# Designing a nanobody against FlgN

The target was the flagellar protein FlgN from Planctomycetota, or possibly one domain of it.

Target sequence: MNIWFDELIETFDRLLATYRELLETAKIKYHCLVSGHIAELEMLIYREKNQVEIAQLLEEKRQNIVNHYCQFYDIQEKNITVTSLISKIDNICREKICSCLDNLKHVIKELQEINQTNMTLIHYSLEITEDVMKIFCPSAYQYPVYQHTGKKQDNKFPKIFIDTEM

Starting nanobody: QVQLVESGGGLVQPGRSLRLSCAASGYGISVLSLAWYRQAPGKQRELVASISSYLKPKYADSVKGRFTISRDNGKNTVYLQMNSLKPEDTAVYYCNVLYFDYWGQGTQVTVSS

Structure prediction before any mutation:
Amino acid sequence: MNIWFDELIETFDRLLATYRELLETAKIKYHCLVSGHIAELEMLIYREKNQVEIAQLLEEKRQNIVNHYCQFYDIQEKNITVTSLISKIDNICREKICSCLDNLKHVIKELQEINQTNMTLIHYSLEITEDVMKIFCPSAYQYPVYQHTGKKQDNKFPKIFIDTEM
Amino acid sequence: QVQLVESGGGLVQPGRSLRLSCAASGYGISVLSLAWYRQAPGKQRELVASISSYLKPKYADSVKGRFTISRDNGKNTVYLQMNSLKPEDTAVYYCNVLYFDYWGQGTQVTVSS
């Protein structure tokens, strides 16, 4: 049963949608912070935390799909290589995955930028210290890096998907 | 945490039907794919069917046309309708969150004349 590429593409589509939702929540938080409408902030923080939890589940699903795919190839092709894995990926599926990764990189960068602004506003305007900032801006602490870098992540897993950094 | 509880197994004659149920619980379960595996005596566990919220169900070749997986989103329950049962379908059937290490305890299905 060959289901993991469909599941992988769907998982990336869901991740992208979730990060776009996180970005929208962060933009609403920005407006509330600038305008002084602090009463709405608690609801936005709960929404953000739930979105982060969904993103974490989807990232775990993505990692597990890739691990199952790599294990399957190792069993079937004795001493499987990166070249063998690449040769078995359909060009259409590879293009879809690469497009999603590019879009994720863009959305995460935007989210990082607005979260930096929101943390500064929370710190100075609400006098919230850094040791409790995670409670007020949970998505600022959720930044997996989704980028194929090729060469530097060579020790553990297939090069097809290598980009998770802290 | 995710918990899975299977039910509906039993002893049936060849050609008959059985319906398995798996009640799933846990935050965010709706974005995950659910699956039925089976393990016959002396054999490795094999994937029988899987279902997600967004993709068409998938089936092992040995059960296509005879088994139907379905999902009740309101109850977080997945079902396996097994029609035209054969002796080679005899196994312990496990519910699983696909790609995760969340398993039910299994339910025995025995197809014997």

The site was a helical surface where the target's Ile3, Trp4, Ile54, Leu58 and Ile65 lay among charged residues such as Glu7, Glu10, Arg14, Glu60 and Lys61. All structures and binding outcomes here were computed, not measured.

Every change was made in the nanobody, on the working design (the best so far). Numbering is sequential along each chain and follows no antibody scheme.

## Design 1: valine 31 to aspartate, phenylalanine 100 to arginine

Versus the starting nanobody, this variant was predicted to be a far weaker binder. Val31 in CDR1 had rested against the target's Arg14 and Leu58, and Phe100 in CDR3 against Glu60 and Lys61. No reliable pose emerged, perhaps because charged groups replaced two hydrophobic contacts.

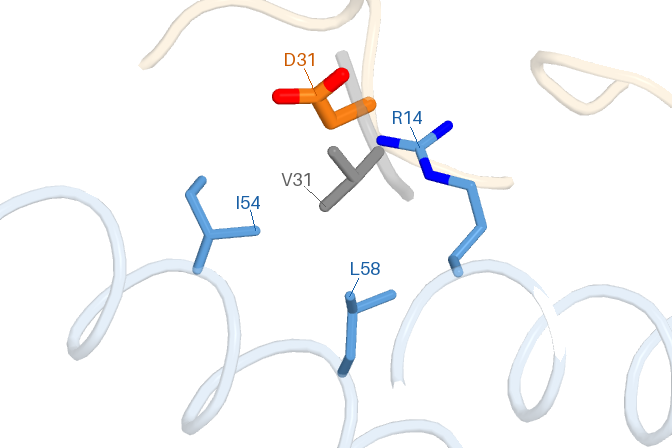
Valine 31 to aspartate, overlaid on the earlier pose near Arg14, Ile54 and Leu58, with the old side chain gray, the new one orange and target residues blue. Only one of the repeated predictions is pictured each time, with dashes for its possible hydrogen bonds; some don't hold up in repeat predictions, and the text doesn't count them.

## Design 2: tyrosine 99 to histidine

This change sharply reduced predicted binding and left the pose uncertain. Tyr99 in CDR3 had lain against the target's Glu7, Asn64, Ile65 and His68, with a backbone hydrogen bond to Asn64. Histidine's smaller, more polar ring probably filled that space poorly.

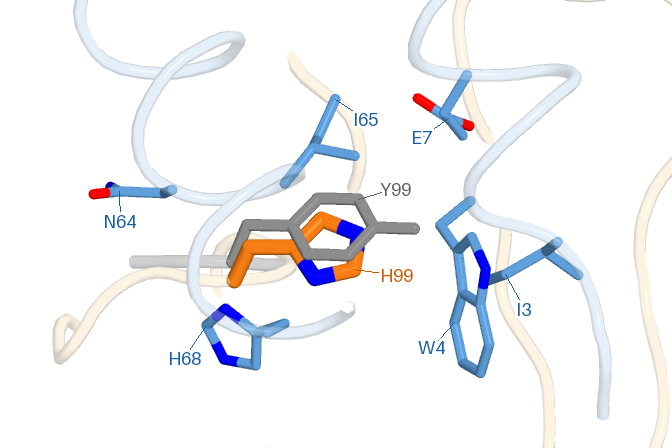
Tyrosine 99 to histidine, overlaid on the earlier pose near target Glu7, Asn64, Ile65 and His68.

## Design 3: tyrosine 59 to lysine

The computed verdict was roughly neutral, and the change was not kept. Neither residue at this CDR2 position touched the target consistently, which probably explains the tolerance. The binder's Tyr54 did lose its packing against the target's Arg14.

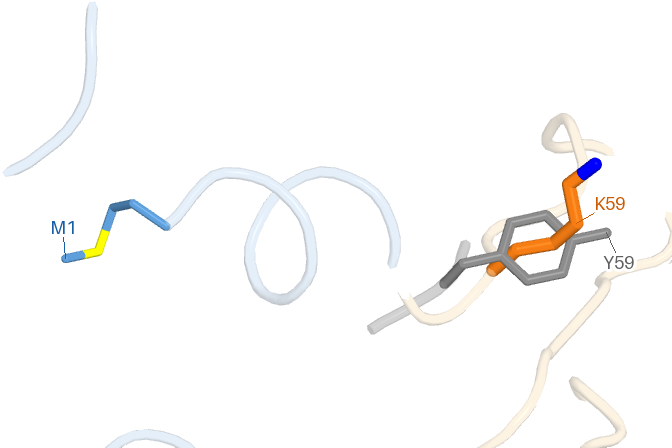
Tyrosine 59 to lysine, with target Met1.

## Design 4: tyrosine 27 to glutamate, serine 33 to aspartate

Predicted affinity was much lower, and no dependable pose was found. In CDR1, Tyr27 had contacted the target's Glu53 and Ile54, while Ser33 had hydrogen-bonded to Glu7 and Lys61. Both new acids risked repulsion from those glutamates, though their effects could not be separated.

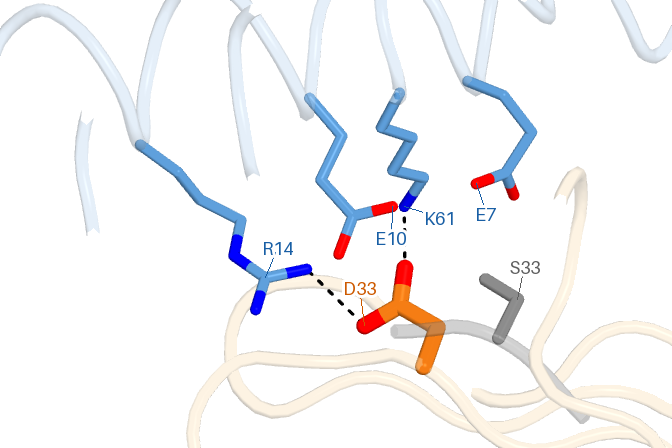
Serine 33 to aspartate, with target Glu7, Glu10, Arg14 and Lys61.

## Design 5: leucine 55 to tryptophan, lysine 58 to tyrosine

This CDR2 pair appeared favorable to binding in the model and gave the new working design. Leu55 had touched the target's Asp6 and Glu7. Trp55 lay against Asp6 and Ile9 and hydrogen-bonded to the Asp6 backbone. Tyr58 kept lysine's contact with Ile3, plausibly offering it a better nonpolar face.

Elsewhere, the binder's Ser53 gained hydrogen bonds to Glu10 and Arg14, and Tyr27 gained one to the Asn50 backbone, while Tyr54 stopped packing against Arg14.

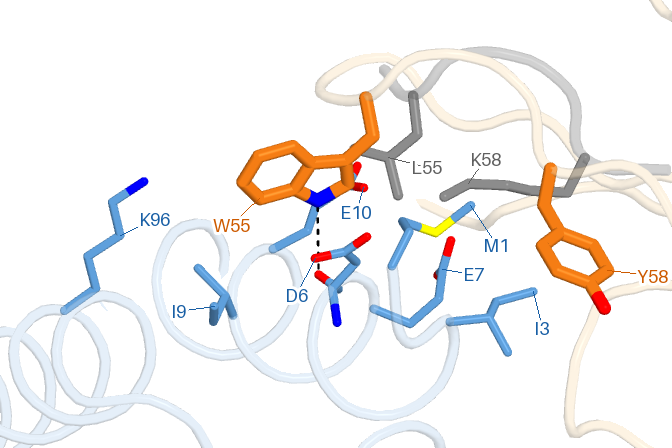
Leucine 55 to tryptophan and lysine 58 to tyrosine, with target Ile3, Asp6, Glu7 and Ile9.

## Design 6: serine 53 to tyrosine

Versus the working design, this variant was predicted to bind more strongly, and it was carried forward. Position 53 in CDR2 traded its hydrogen bonds to the target's Glu10 and Arg14 for packing against Arg14, whose flat guanidinium group generally suits aromatic rings. The binder's Lys56 also gained a salt bridge to Asp6. Together these apparently outweighed Val31 losing Arg14 and Trp55 losing Asp6.

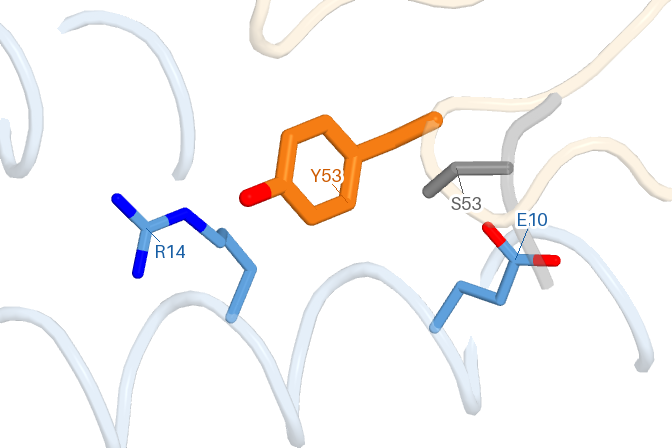
Serine 53 to tyrosine, with target Glu10 and Arg14.

## Design 7: leucine 32 to phenylalanine, serine 52 to tryptophan, tyrosine 58 to leucine, tyrosine 99 to histidine

These changes hardly altered predicted binding and were not kept. The pose, however, was different. Position 32 lost the target's Leu57, position 52 swapped a hydrogen bond with Glu10 for packing against Ala55 and Gln56, and position 58 moved from Met1 and Ile3 to Gln56. His99 settled against Leu15, Tyr19 and Glu59, so this was no evidence that histidine suited the original site.

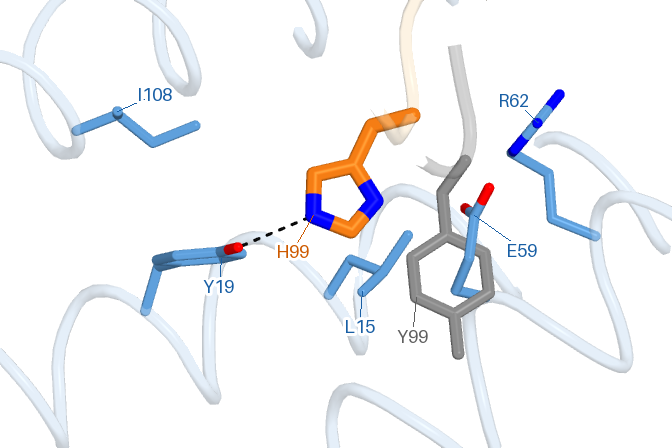
Tyrosine 99 to histidine, with the old binder overlaid on the new pose near target Leu15, Tyr19, Glu59 and Arg62.

## Design 8: tyrosine 99 to histidine, phenylalanine 100 to asparagine

The computed verdict was strongly destabilizing, with no trustworthy pose. Tyr99 had by now also reached the target's Trp4, and Phe100 had covered Leu57, Glu60 and Lys61. Smaller polar residues probably removed too much of CDR3's packing surface.

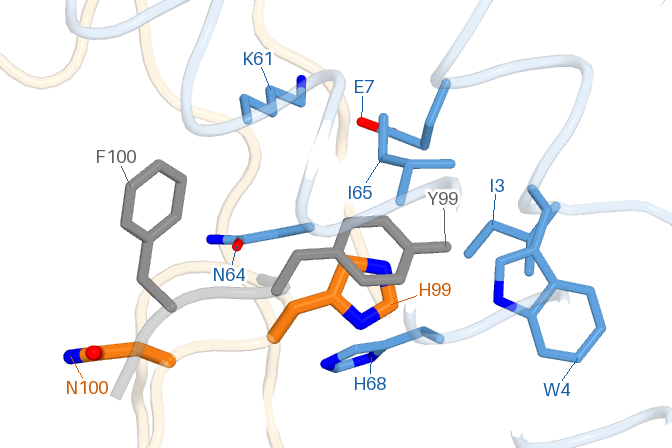
Tyrosine 99 to histidine and phenylalanine 100 to asparagine, overlaid on the earlier pose near target Trp4, Lys61 and Asn64.

## Design 9: tyrosine 27 to aspartate, leucine 32 to glutamine, tyrosine 54 to asparagine, tyrosine 99 to phenylalanine

Predicted affinity was higher, and this became the working design. Phe99 kept all of tyrosine's contacts, suggesting the hydroxyl was dispensable, and neighboring Leu98 gained the target's Ile3.

The other positions lost contact. Tyr27 had touched the target's Asn50, Glu53 and Ile54, Leu32 had touched Leu57, and Tyr54 had touched Glu10 and Asp13. Their replacements only grazed the surface, and no single change could be credited with the gain.

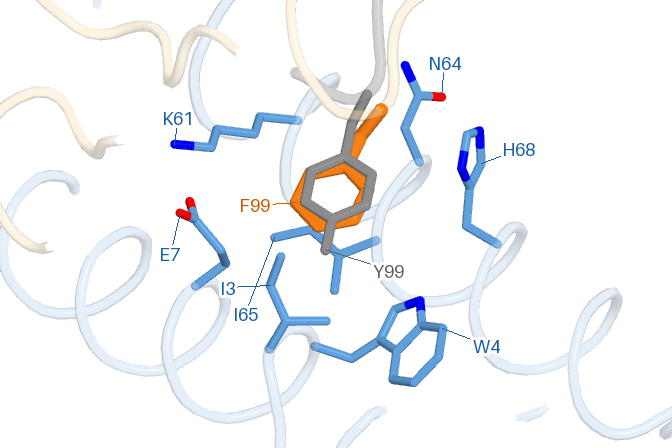
Tyrosine 99 to phenylalanine, with target Trp4, Glu7, Asn64, Ile65 and His68.

## Design 10: valine 31 to serine, serine 50 to valine, lysine 56 to proline, phenylalanine 99 to methionine

This set appeared highly unfavorable to binding in the model, which found no convincing pose. Ser50 and Lys56 had only brushed the target, whereas Val31 had packed against its Arg14, Ile54 and Leu58. Losing that valine and the Phe99 ring was a plausible cause, though proline may also have distorted CDR2.

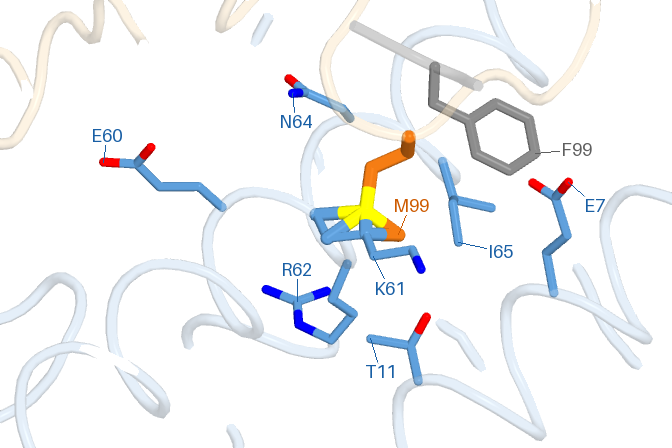
Phenylalanine 99 to methionine, with target Glu7, Lys61, Asn64 and Ile65.

## Design 11: glutamine 32 to leucine

This variant was predicted to bind about as well as the working design, which kept glutamine. Gln32 had skimmed the target's Leu57 and Lys61, and leucine restored packing against Leu57. That contact apparently mattered little.

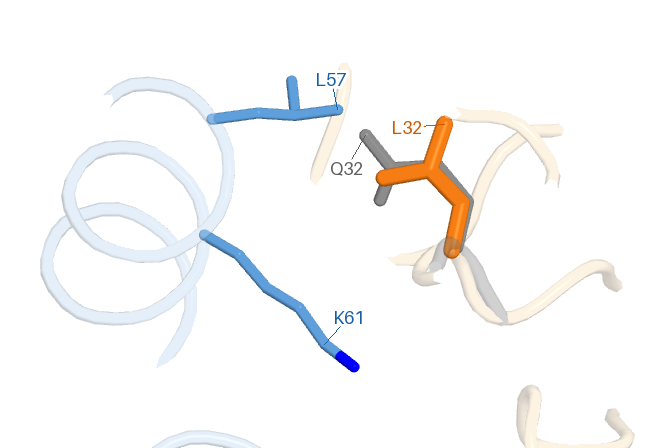
Glutamine 32 to leucine, with target Leu57 and Lys61.

## Design 12: serine 33 to alanine, tyrosine 58 to leucine, leucine 98 to arginine, phenylalanine 100 to valine

These changes greatly reduced predicted binding and left the pose unresolved. Alanine lacked the hydroxyl for bonding to the target's Glu7 and Lys61, arginine put a charge where Leu98 had met Ile3 and Glu7, and the rings against Ile3 and Lys61 were gone. Any of these could have contributed.

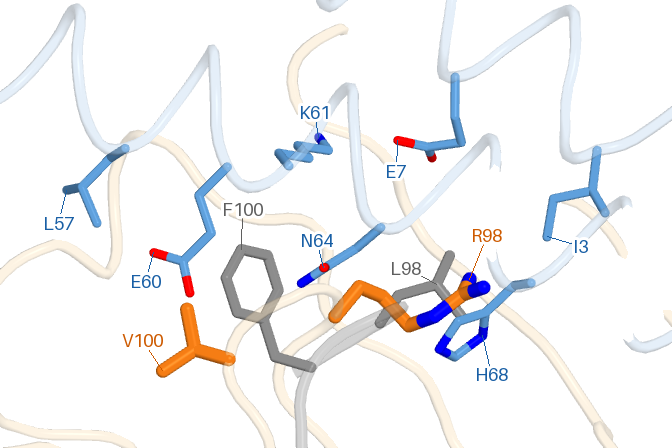
Phenylalanine 100 to valine and leucine 98 to arginine, overlaid on the earlier pose near target Ile3, Glu7, Glu60 and Lys61.

## Design 13: aspartate 27 to tyrosine, asparagine 54 to tyrosine

The computed verdict was strongly destabilizing, without a reliable pose. Asp27 had only grazed the target's Leu57, and Asn54 its Glu10. The contacts did not explain the result, since earlier working designs had accommodated both tyrosines.

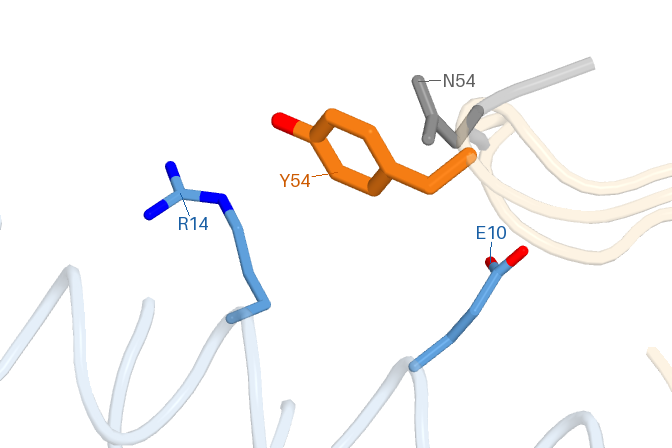
Asparagine 54 to tyrosine, overlaid on the earlier pose near target Glu10 and Arg14.

## Design 14: serine 33 to tryptophan, serine 52 to lysine

Predicted affinity was far lower, and the pose was uncertain. Ser33 had hydrogen-bonded to the target's Glu7 and Lys61, and Ser52 to Glu10. Much larger side chains probably could not fit there, even with lysine's charge complementing the glutamates.

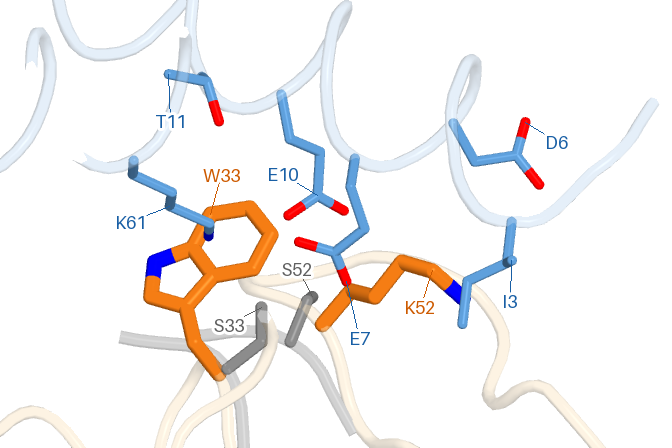
Serine 33 to tryptophan and serine 52 to lysine, overlaid on the earlier pose near target Glu7, Glu10 and Lys61.

## Design 15: tyrosine 53 to serine, asparagine 54 to tyrosine, phenylalanine 99 to tyrosine, phenylalanine 100 to tyrosine

This combination appeared unfavorable to binding in the model. Tyr54 took over the packing against the target's Glu10 and Arg14 that position 53 gave up. Tyr99 lost Trp4 and the backbone bond to Asn64, while Tyr100 lay against Glu60 and Asn64 and hydrogen-bonded to the Lys61 backbone. Leu98 lost Ile3 and Glu7, suggesting that CDR3 sat less snugly.

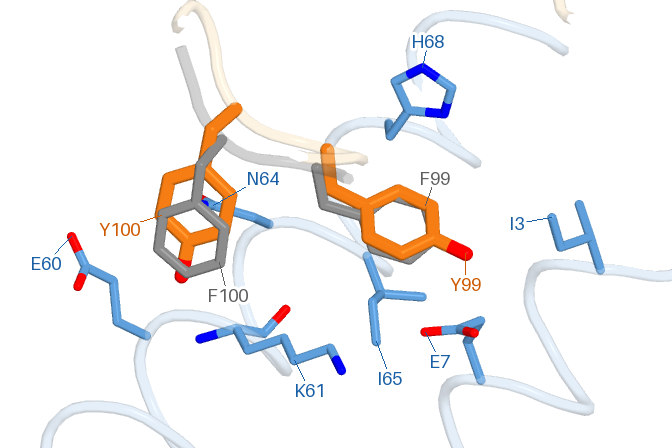
Phenylalanine 99 to tyrosine and phenylalanine 100 to tyrosine, with target Glu7, Glu60, Lys61 and Asn64.

## Design 16: serine 50 to threonine, serine 52 to leucine, phenylalanine 99 to tyrosine, phenylalanine 100 to lysine

Versus the working design, this variant was predicted to be much weaker. Position 50 still only brushed the target's Ile3, and Leu52 traded the Glu10 hydrogen bond for contact with Glu7. Tyr99 held only Trp4 and His68, Lys100 merely grazed Asn64, and Leu98 lost its packing. New bonds elsewhere, including Tyr58 to the target's Asp6, apparently could not offset the loosened CDR3.

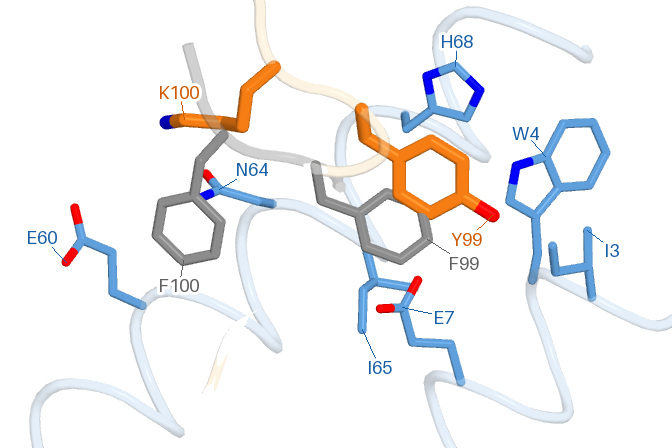
Phenylalanine 99 to tyrosine and phenylalanine 100 to lysine, with target Trp4, Glu60, Asn64 and His68.

## Design 17: phenylalanine 100 to asparagine

This change reduced predicted binding. Phe100 had lain against the target's Glu60 and Lys61, probably along their nonpolar stems, whereas Asn100 made no lasting contact. Neighboring Phe99 gained Ile3 but stopped packing against Asn64. As a lone change, this supported a role for the ring at 100.

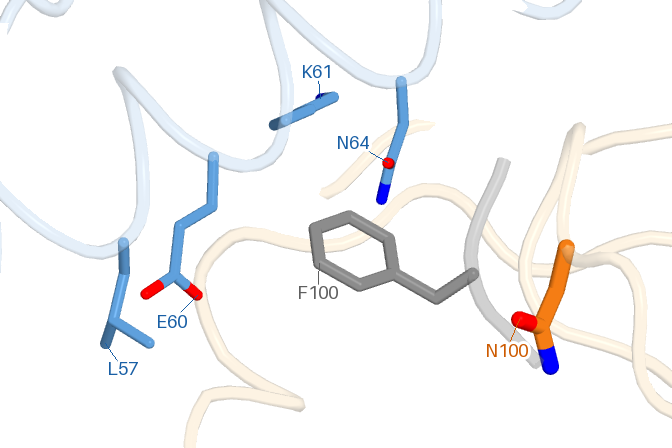
Phenylalanine 100 to asparagine, with target Leu57, Glu60, Lys61 and Asn64.

## What this target wants from a binder

Design 9 was the best overall, with a confidently modelled interface and far better predicted binding than the start. It combined the changes from designs 5, 6 and 9.

Final nanobody: QVQLVESGGGLVQPGRSLRLSCAASGDGISVQSLAWYRQAPGKQRELVASISYNWKPYYADSVKGRFTISRDNGKNTVYLQMNSLKPEDTAVYYCNVLFFDYWGQGTQVTVSS

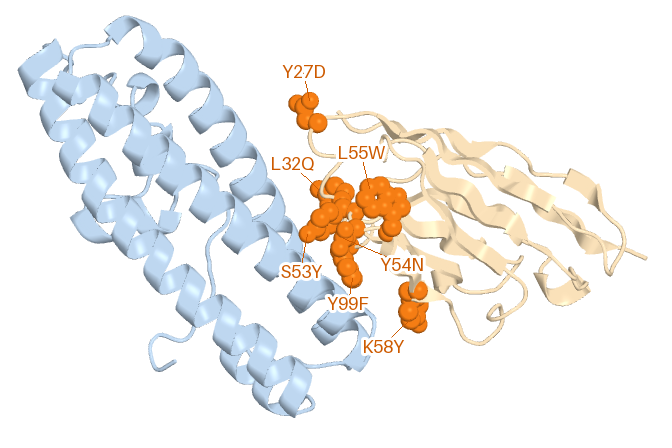
The final complex, with the target pale blue, the binder pale orange and side chains differing from the start as orange spheres.

The predictions favored a hydrophobic CDR3: Leu98 against the target's Ile3 and Glu7, Phe99 among Trp4, Glu7, Asn64, Ile65 and His68, and Phe100 against Glu60 and Lys61. In CDR2 they favored Tyr53 against Glu10 and Arg14, along with Trp55 and Tyr58, which were introduced as a pair.

The binder's Val31 covered the target's Arg14, Ile54 and Leu58, while the small hydroxyl side chains of Ser33 and Ser52 supplied hydrogen bonds to Glu7, Lys61 and Glu10. These three were only changed in combinations, so their individual importance is less certain. Positions 32 and 59 tolerated the alternatives tried.

The predictions argued against small polar residues at 99 or 100 and, more tentatively, against bulk at 33 and 52, charge at 31, 33, 98 or 100, and restoring both tyrosines at 27 and 54. Although this site is rich in charges, the favored designs met it mostly with rings, nonpolar packing and well-placed serines.